Designing a minibinder for a bacterial N-acetyltransferase

The target is a bacterial N-acetyltransferase, or possibly one domain of it. Its site combines hydrophobic and polar side chains on helices with a neighboring strand and loops.

Target sequence: MVKIEFREKEKKSIAYDLDKQIGECDFEETNDTWNITHTEVDSAYGGQGIAKKLVESVIQNANIRNKKLEATCSYAKKLIEKI

Starting binder, 94 residues: GNEEVPSDKDIAIMKAIVAEMMKMIEAKVKENAEKIKKMSPAELLALQQKLMAEVLGKLEGQVKKVPPRNQQFTRLILMNKFRYYFDELAKKLQ

This is the structural model for those sequences.
């Protein structure tokens, strides 16, 4: 079972299968904005919506902390800018 | 890839919800314009949170028409876009 953890000090969300890291979504903070810069999921775990869950974790935590969102990561940009 | 992106039809539904939210934000800012001009940053944040809860509450019925797999993503994006657009409009008043 894949679990998502948010690591504020490390500026990322991480996906785990048990104790194995299988994905991450990284951001950078400038003033009141979080910019999602990288999203990666192990190719063996593709097609399970894990990349989306990683991005959602960053968005949820940005919302809790009243941070604006931007994305330069191509995956996150497609999700956020299409809407 | 391991990416999952909403279909074009799903995107259109979500965009319509965002567009309606943007109109509601404009109306709420207009209704509160005189107060907003005089608010401190803390007061403005409190108003934003109150109005966001009201607007998102009204939009929940529409969010529930989005396919279940995309409903949480929609709520998260609406919250973030609400704050961004509200802040933009409120700053123009001050």
């Amino acid at each position: 079972m894949v679990k998502i953890e948010f690591r504020e000090k490390e500026k990322k969300s991480i996906a785990y299968d048990l104790d194995k890291q299988i994905g991450e979504c990284d951001f950078e903070e400038t003033n009141d904005t979080w910019n999602i810069t990288h999203t990666e999921v192990d190719s063996a775990y593709g097609g399970q919506g894990i990349a989306k869950k990683l991005v959602e974790s960053v968005i949820q935590n940005a919302n809790i902390r009243n941070k604006k969102l931007e994305a330069t990561c191509s995956y996150a940009k497609k999700l956020i800018e299409k809407i | 890839g391991n990416e999952e992106v909403p279909s074009d039809k799903d995107i259109a539904i979500m965009k319509a919800i965002v567009a309606e939210m943007m109109k509601m934000i404009e109306a709420k800012v207009k209704e509160n314009a005189e107060k907003i001009k005089k608010m401190s940053p803390a007061e403005l944040l409190a108003l934003q949170q109150k109005l966001m809860a009201e607007v998102l509450g009204k939009l929940e019925g529409q969010v529930k028409k989005v396919p279940p797999r995309n409903q949480q993503f929609t709520r998260l994006i609406l919250m973030n876009k609400f704050r961004y657009y509200f802040d933009e409009l409120a700053k123009k008043l001050q």

Binder helix 3 lies across target E56, I59, Q60, N63 and L79 and reaches target K68. Helix 1 meets target K82 and I83, and the binder's opening loop rests near target G49 and Y75. Residues belong to the binder unless marked as the target's. All structures and outcomes are computed, not measured, with each effect judged by comparing predicted interfaces. Each candidate is made from the running best and compared with it.

1. Q: What do K15→D in helix 1 and L76→Y in helix 3 do together? A: They make a far poorer predicted binder. Originally, K15 grazes target K82 and I83, while L76 rests against target E56, I59 and Q60. The candidate cannot be placed reliably, so its contacts are unknown. Tyrosine may be too bulky here, but the charge reversal at position 15 could also matter.

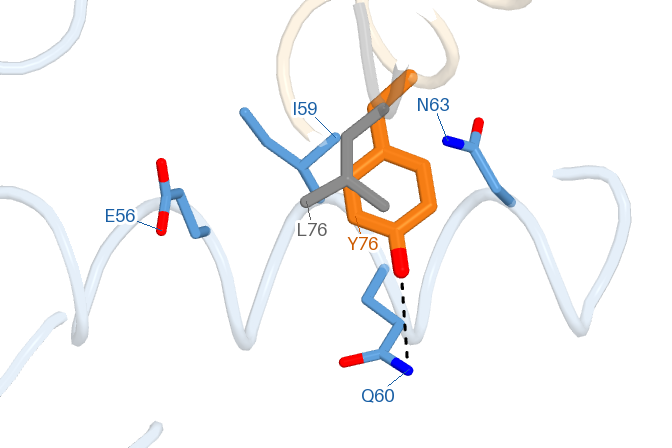
L76→Y is shown with the old side chain in gray, the new one in orange, and target E56, I59, Q60 and N63 in blue. Dashes in these pictures mark polar contacts in a single prediction; the text follows the consensus of the predictions, so the two can differ.

2. Q: What about K15→L with L76→K? A: This is also a far poorer predicted binder, again with no dependable placement. Lysine would bring a charge beside hydrophobic target I59, a plausible cost that cannot be separated from the effect of K15→L.

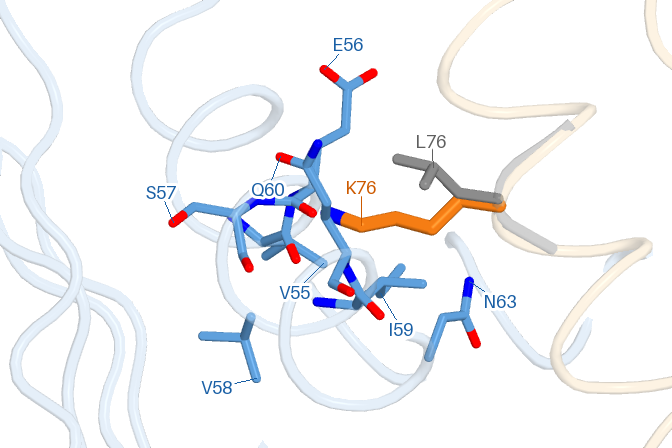
L76→K is overlaid on the earlier design's pose, near target E56, I59, Q60 and N63.

3. Q: How do E4→D in the opening loop and K15→R fare? A: The candidate is a better predicted binder and becomes the running best. E4 touched target G49 and made a backbone hydrogen bond to target Y75. The shorter D4 hydrogen-bonds to the backbone of target G49 and nestles against target G49, K52 and Y75. R15 reaches far enough to hydrogen-bond to the backbone of target K82. Both mutations preserve charge while changing reach, and either may supply the gain.

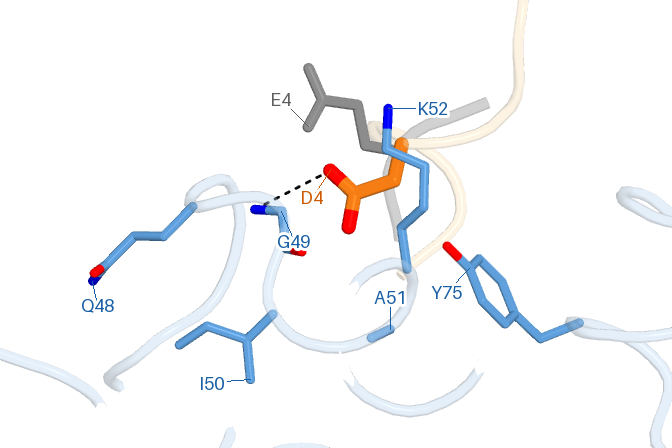
E4→D is shown with target G49, K52 and Y75.

4. Q: What follows from R69→Y in helix 3? A: Predicted binding is about the same, so R69 stays. Both residues hydrogen-bond to target K52 through their own backbone, which may explain why the swap matters little. M79 loses contact with target N63.

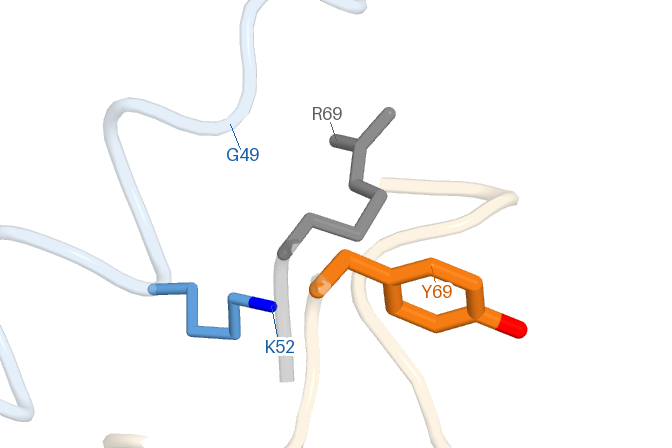
R69→Y appears beside target G49 and K52.

5. Q: What does L76→H do alone? A: It gives a comparable predicted binder, and L76 stays. Histidine keeps the contacts with target I59 and Q60 and the backbone hydrogen bond to target N63, but leaves target E56. The opening loop also shifts, gaining target G47 and Q48 and losing target K52. A medium-sized, largely neutral ring seems able to stand in for leucine.

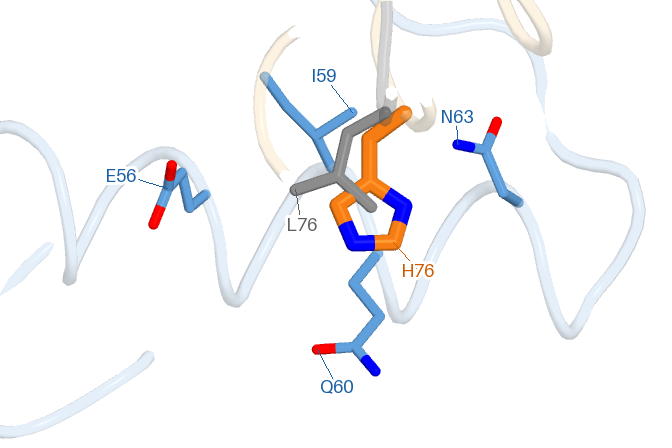
L76→H is shown with target E56, I59, Q60 and N63.

6. Q: How does I11→L in helix 1 combine with L76→P? A: The result is a far poorer predicted binder. Residue 11 moves from target K82 to target I83. P76 keeps the same partners that histidine did, so its contacts alone do not explain the drop. Proline lacks a backbone NH and may distort helix 3, where F73 loses target I83, though I11→L may contribute.

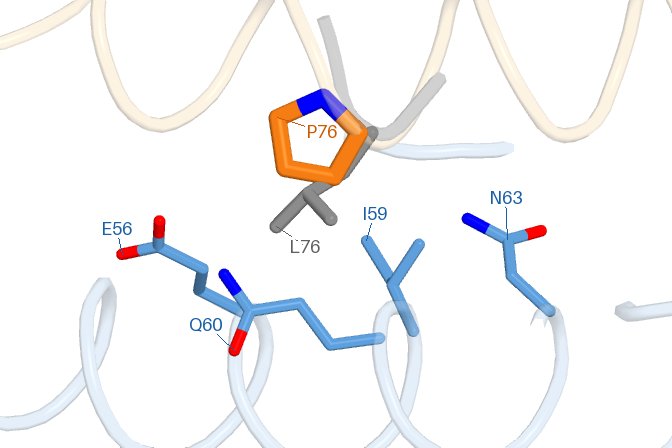
L76→P is drawn among target E56, I59, Q60 and N63.

7. Q: What happens with Y84→N in helix 3? A: A better predicted binder results, and N84 is carried forward. Tyrosine lay against target K68, which the smaller asparagine hardly reaches. Elsewhere, D4 gains a backbone hydrogen bond to target Y75, and M79 loses target N63. The contacts give no clear reason, but a bulky ring may fit this polar edge badly.

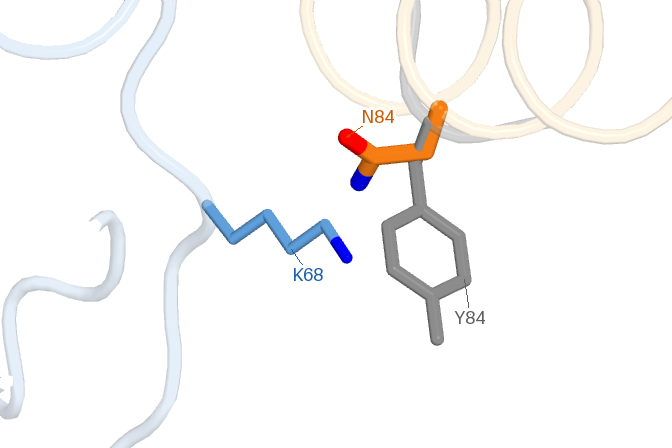
Y84→N is shown beside target K68.

8. Q: How do M79→Q and R83→Q, both in helix 3, compare? A: Together they give a better predicted binder, and both join the running best. Q79 settles against target N63, which methionine only brushed. Q83 keeps arginine's hydrogen bonds to target N66 and the backbone of target N63, and adds close contact with the latter. Neutral amides may suit these asparagines, although neither mutation is tested alone.

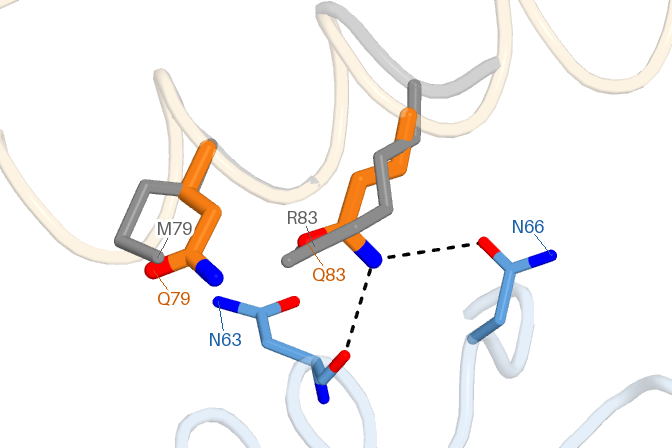
M79→Q and R83→Q appear with target N63 and N66.

9. Q: What is the effect of R15→V with F73→Y in helix 3? A: The pair makes a far poorer predicted binder. In this comparison, residue 15 only skims target K82 and I83, before and after. F73 sits among target E56, I59, L79, I80 and I83. Tyrosine adds a hydrogen bond to the backbone of target L79 but loses target I80 and a backbone hydrogen bond to target E56. Its hydroxyl may suit this mostly hydrophobic patch poorly, though V15 could share the blame.

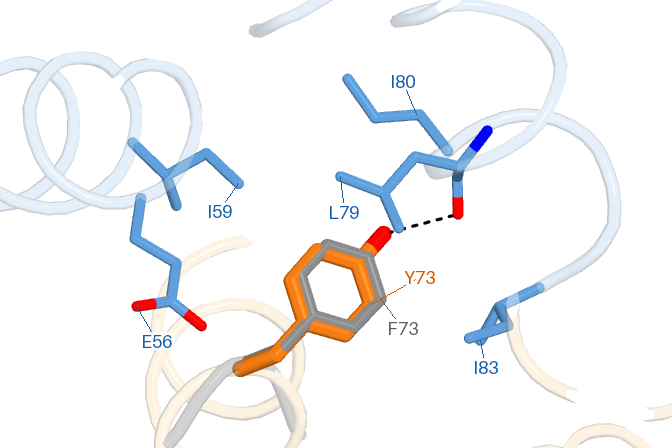
F73→Y is drawn among target E56, I59, L79, I80 and I83.

10. Q: What comes of M14→A in helix 1 with L76→G? A: This candidate is a far poorer predicted binder. Residue 14 still touches target I83. Glycine keeps the backbone hydrogen bond to target N63 but gives up all of leucine's packing, and F73 loses target I59 and I80. An unfilled gap and a more flexible helix are likely costs, with alanine's share unknown.

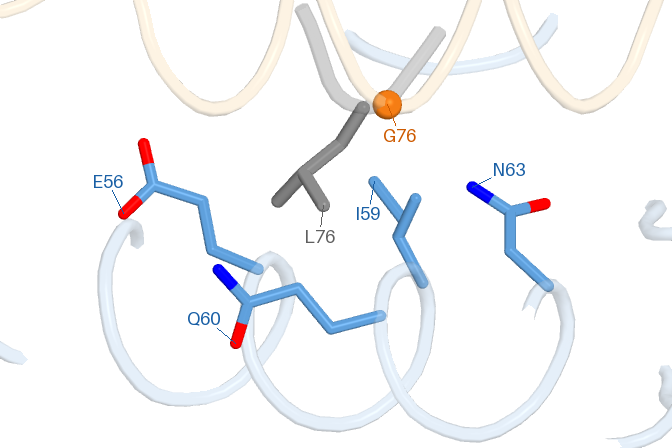
L76→G is shown with target E56, I59, Q60 and N63.

11. Q: How does Q72→R in helix 3 fare? A: Predicted binding is essentially unchanged, and Q72 stays. Arginine retains the contact with target E56, forms a salt bridge to it and hydrogen-bonds to target Q60. Such bonds may only repay the cost of taking polar groups out of water.

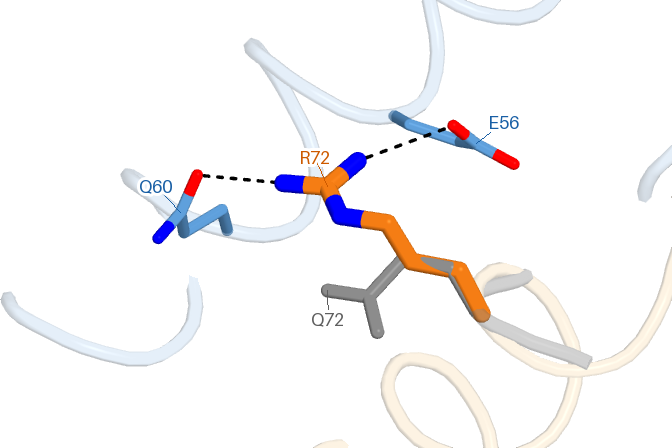
Q72→R appears beside target E56 and Q60.

12. Q: What does D87→N in helix 3 change? A: It yields a better predicted binder, the new running best. Aspartate formed a salt bridge with target K68 but also lay near the negative target D32. Neutral asparagine instead hydrogen-bonds to target N66, as Q48 in helix 2 now does, and Q79 gains a hydrogen bond to target N63. Less repulsion and these new bonds may outweigh the lost salt bridge.

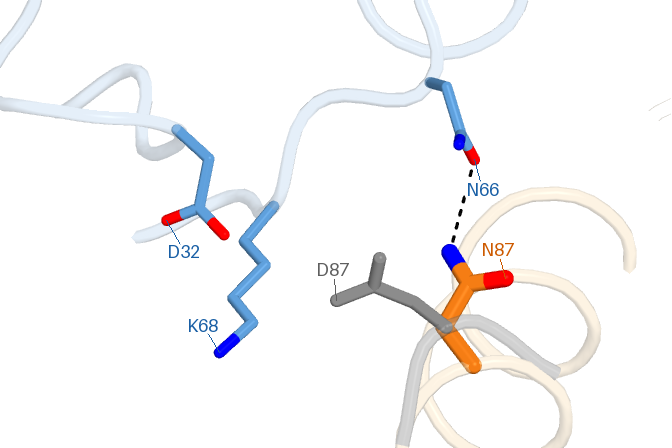
D87→N is shown with target D32, N66 and K68.

13. Q: What does F73→N do alone? A: It makes a far poorer predicted binder. Asparagine stays against target L79 and hydrogen-bonds to its backbone, but loses the ring's packing with target K52, E56, I59 and I83. This suggests that broad nonpolar coverage matters more here than an added hydrogen bond.

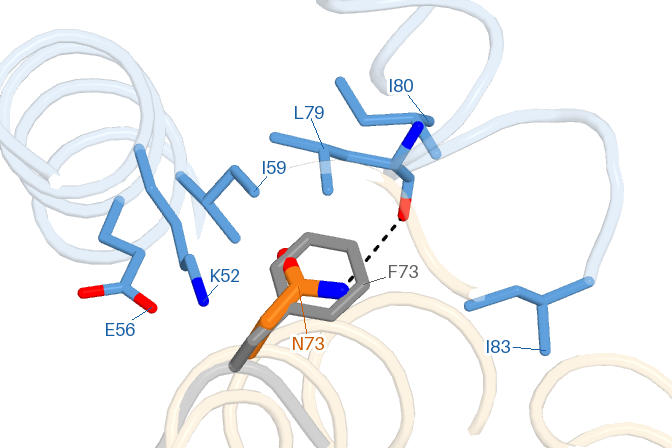
F73→N is drawn among target K52, E56, I59, L79, I80 and I83.

14. Q: How do L76→R and K81→V in helix 3 fare together? A: The candidate is a far poorer predicted binder. R76 keeps leucine's partners, adding a salt bridge to target E56 and a hydrogen bond to target Q60. However, V81 loses lysine's contact with target I83, R15 loses its bond to target K82, and F73 loses target K52 and its backbone bond to target E56. These losses may outweigh the gains, and either mutation could be responsible.

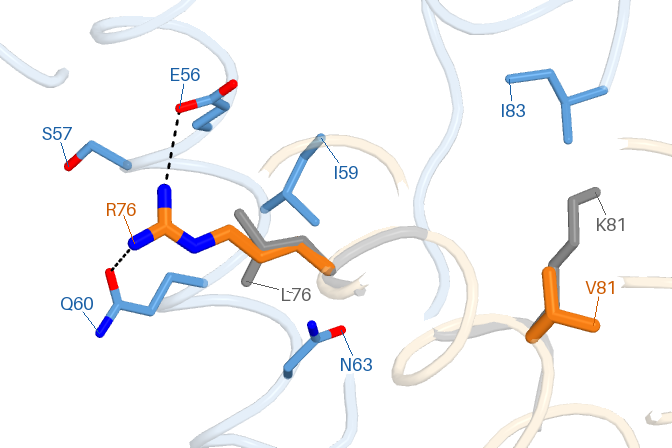
L76→R and K81→V appear with target E56, I59, Q60, N63 and I83.

15. Q: What follows from I77→Y with Q83→K, both in helix 3? A: A far poorer predicted binder emerges. I77 scarcely reached the target, whereas tyrosine presses against target I80 and I83 and hydrogen-bonds to the former's backbone. K83 still touches target N63 but loses glutamine's hydrogen bonds to target N63 and N66, and Q48 also loses target N66. Disrupting this polar network probably contributes.

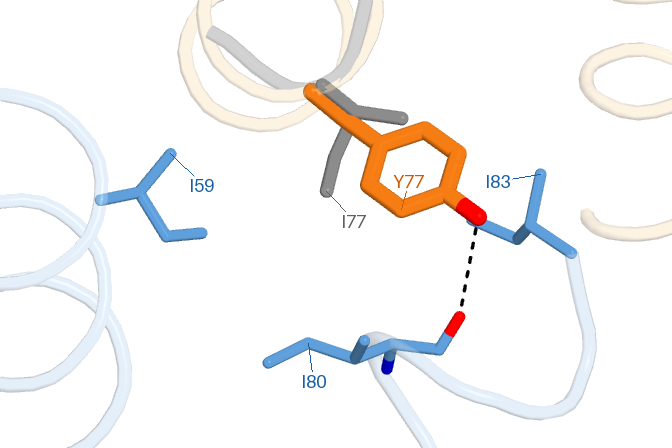
I77→Y is shown with target I59, I80 and I83.

16. Q: What if I77→Y is paired with N2→E in the opening loop? A: This is a poorer predicted binder. Residue 2 only grazes target K78 in either form. Y77 again lies against target I80 and I83, while K81 loses target I83 and F73 loses target K52. Both Y77 candidates share those losses, hinting that the ring displaces its neighbors, although neither isolates it.

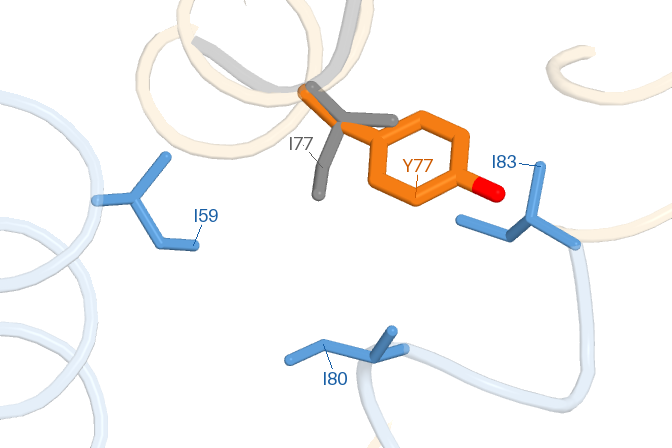
I77→Y appears beside target I59, I80 and I83.

Candidate 12 is the overall best, carrying E4→D, K15→R, M79→Q, R83→Q, Y84→N and D87→N. It is a far better predicted binder than the start, with a confidently modelled interface.

Final binder: GNEDVPSDKDIAIMRAIVAEMMKMIEAKVKENAEKIKKMSPAELLALQQKLMAEVLGKLEGQVKKVPPRNQQFTRLILQNKFQNYFNELAKKLQ

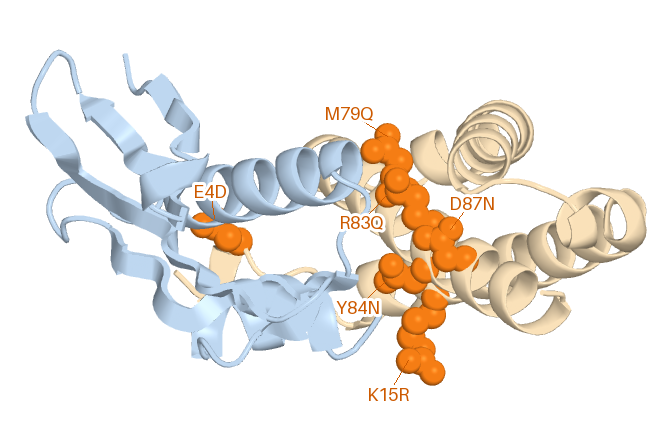
The final complex is shown with the target in pale blue, the binder in pale orange, and side chains that differ from the start as orange spheres.

The predictions favor a binder centered on helix 3, with a nonpolar aromatic ring at position 73 covering target I59, L79 and I83. Position 76 suits a medium-sized, largely neutral side chain, either leucine or histidine. Toward target N63, N66 and K68, they favor neutral amides: Q79 and Q83 as a pair, N84 and N87 individually, alongside the unchanged N80. At the margins, D4 and R15 are favored together, while I11 and M14 cover target K82 and I83.

The clearest thing to avoid is a small polar residue at position 73. On the less certain evidence of paired mutations, the predictions also disfavor tyrosine at 73, 76 or 77, lysine at 83, and glycine, proline, lysine or arginine at 76. An added salt bridge or hydrogen bond does not by itself ensure better predicted binding.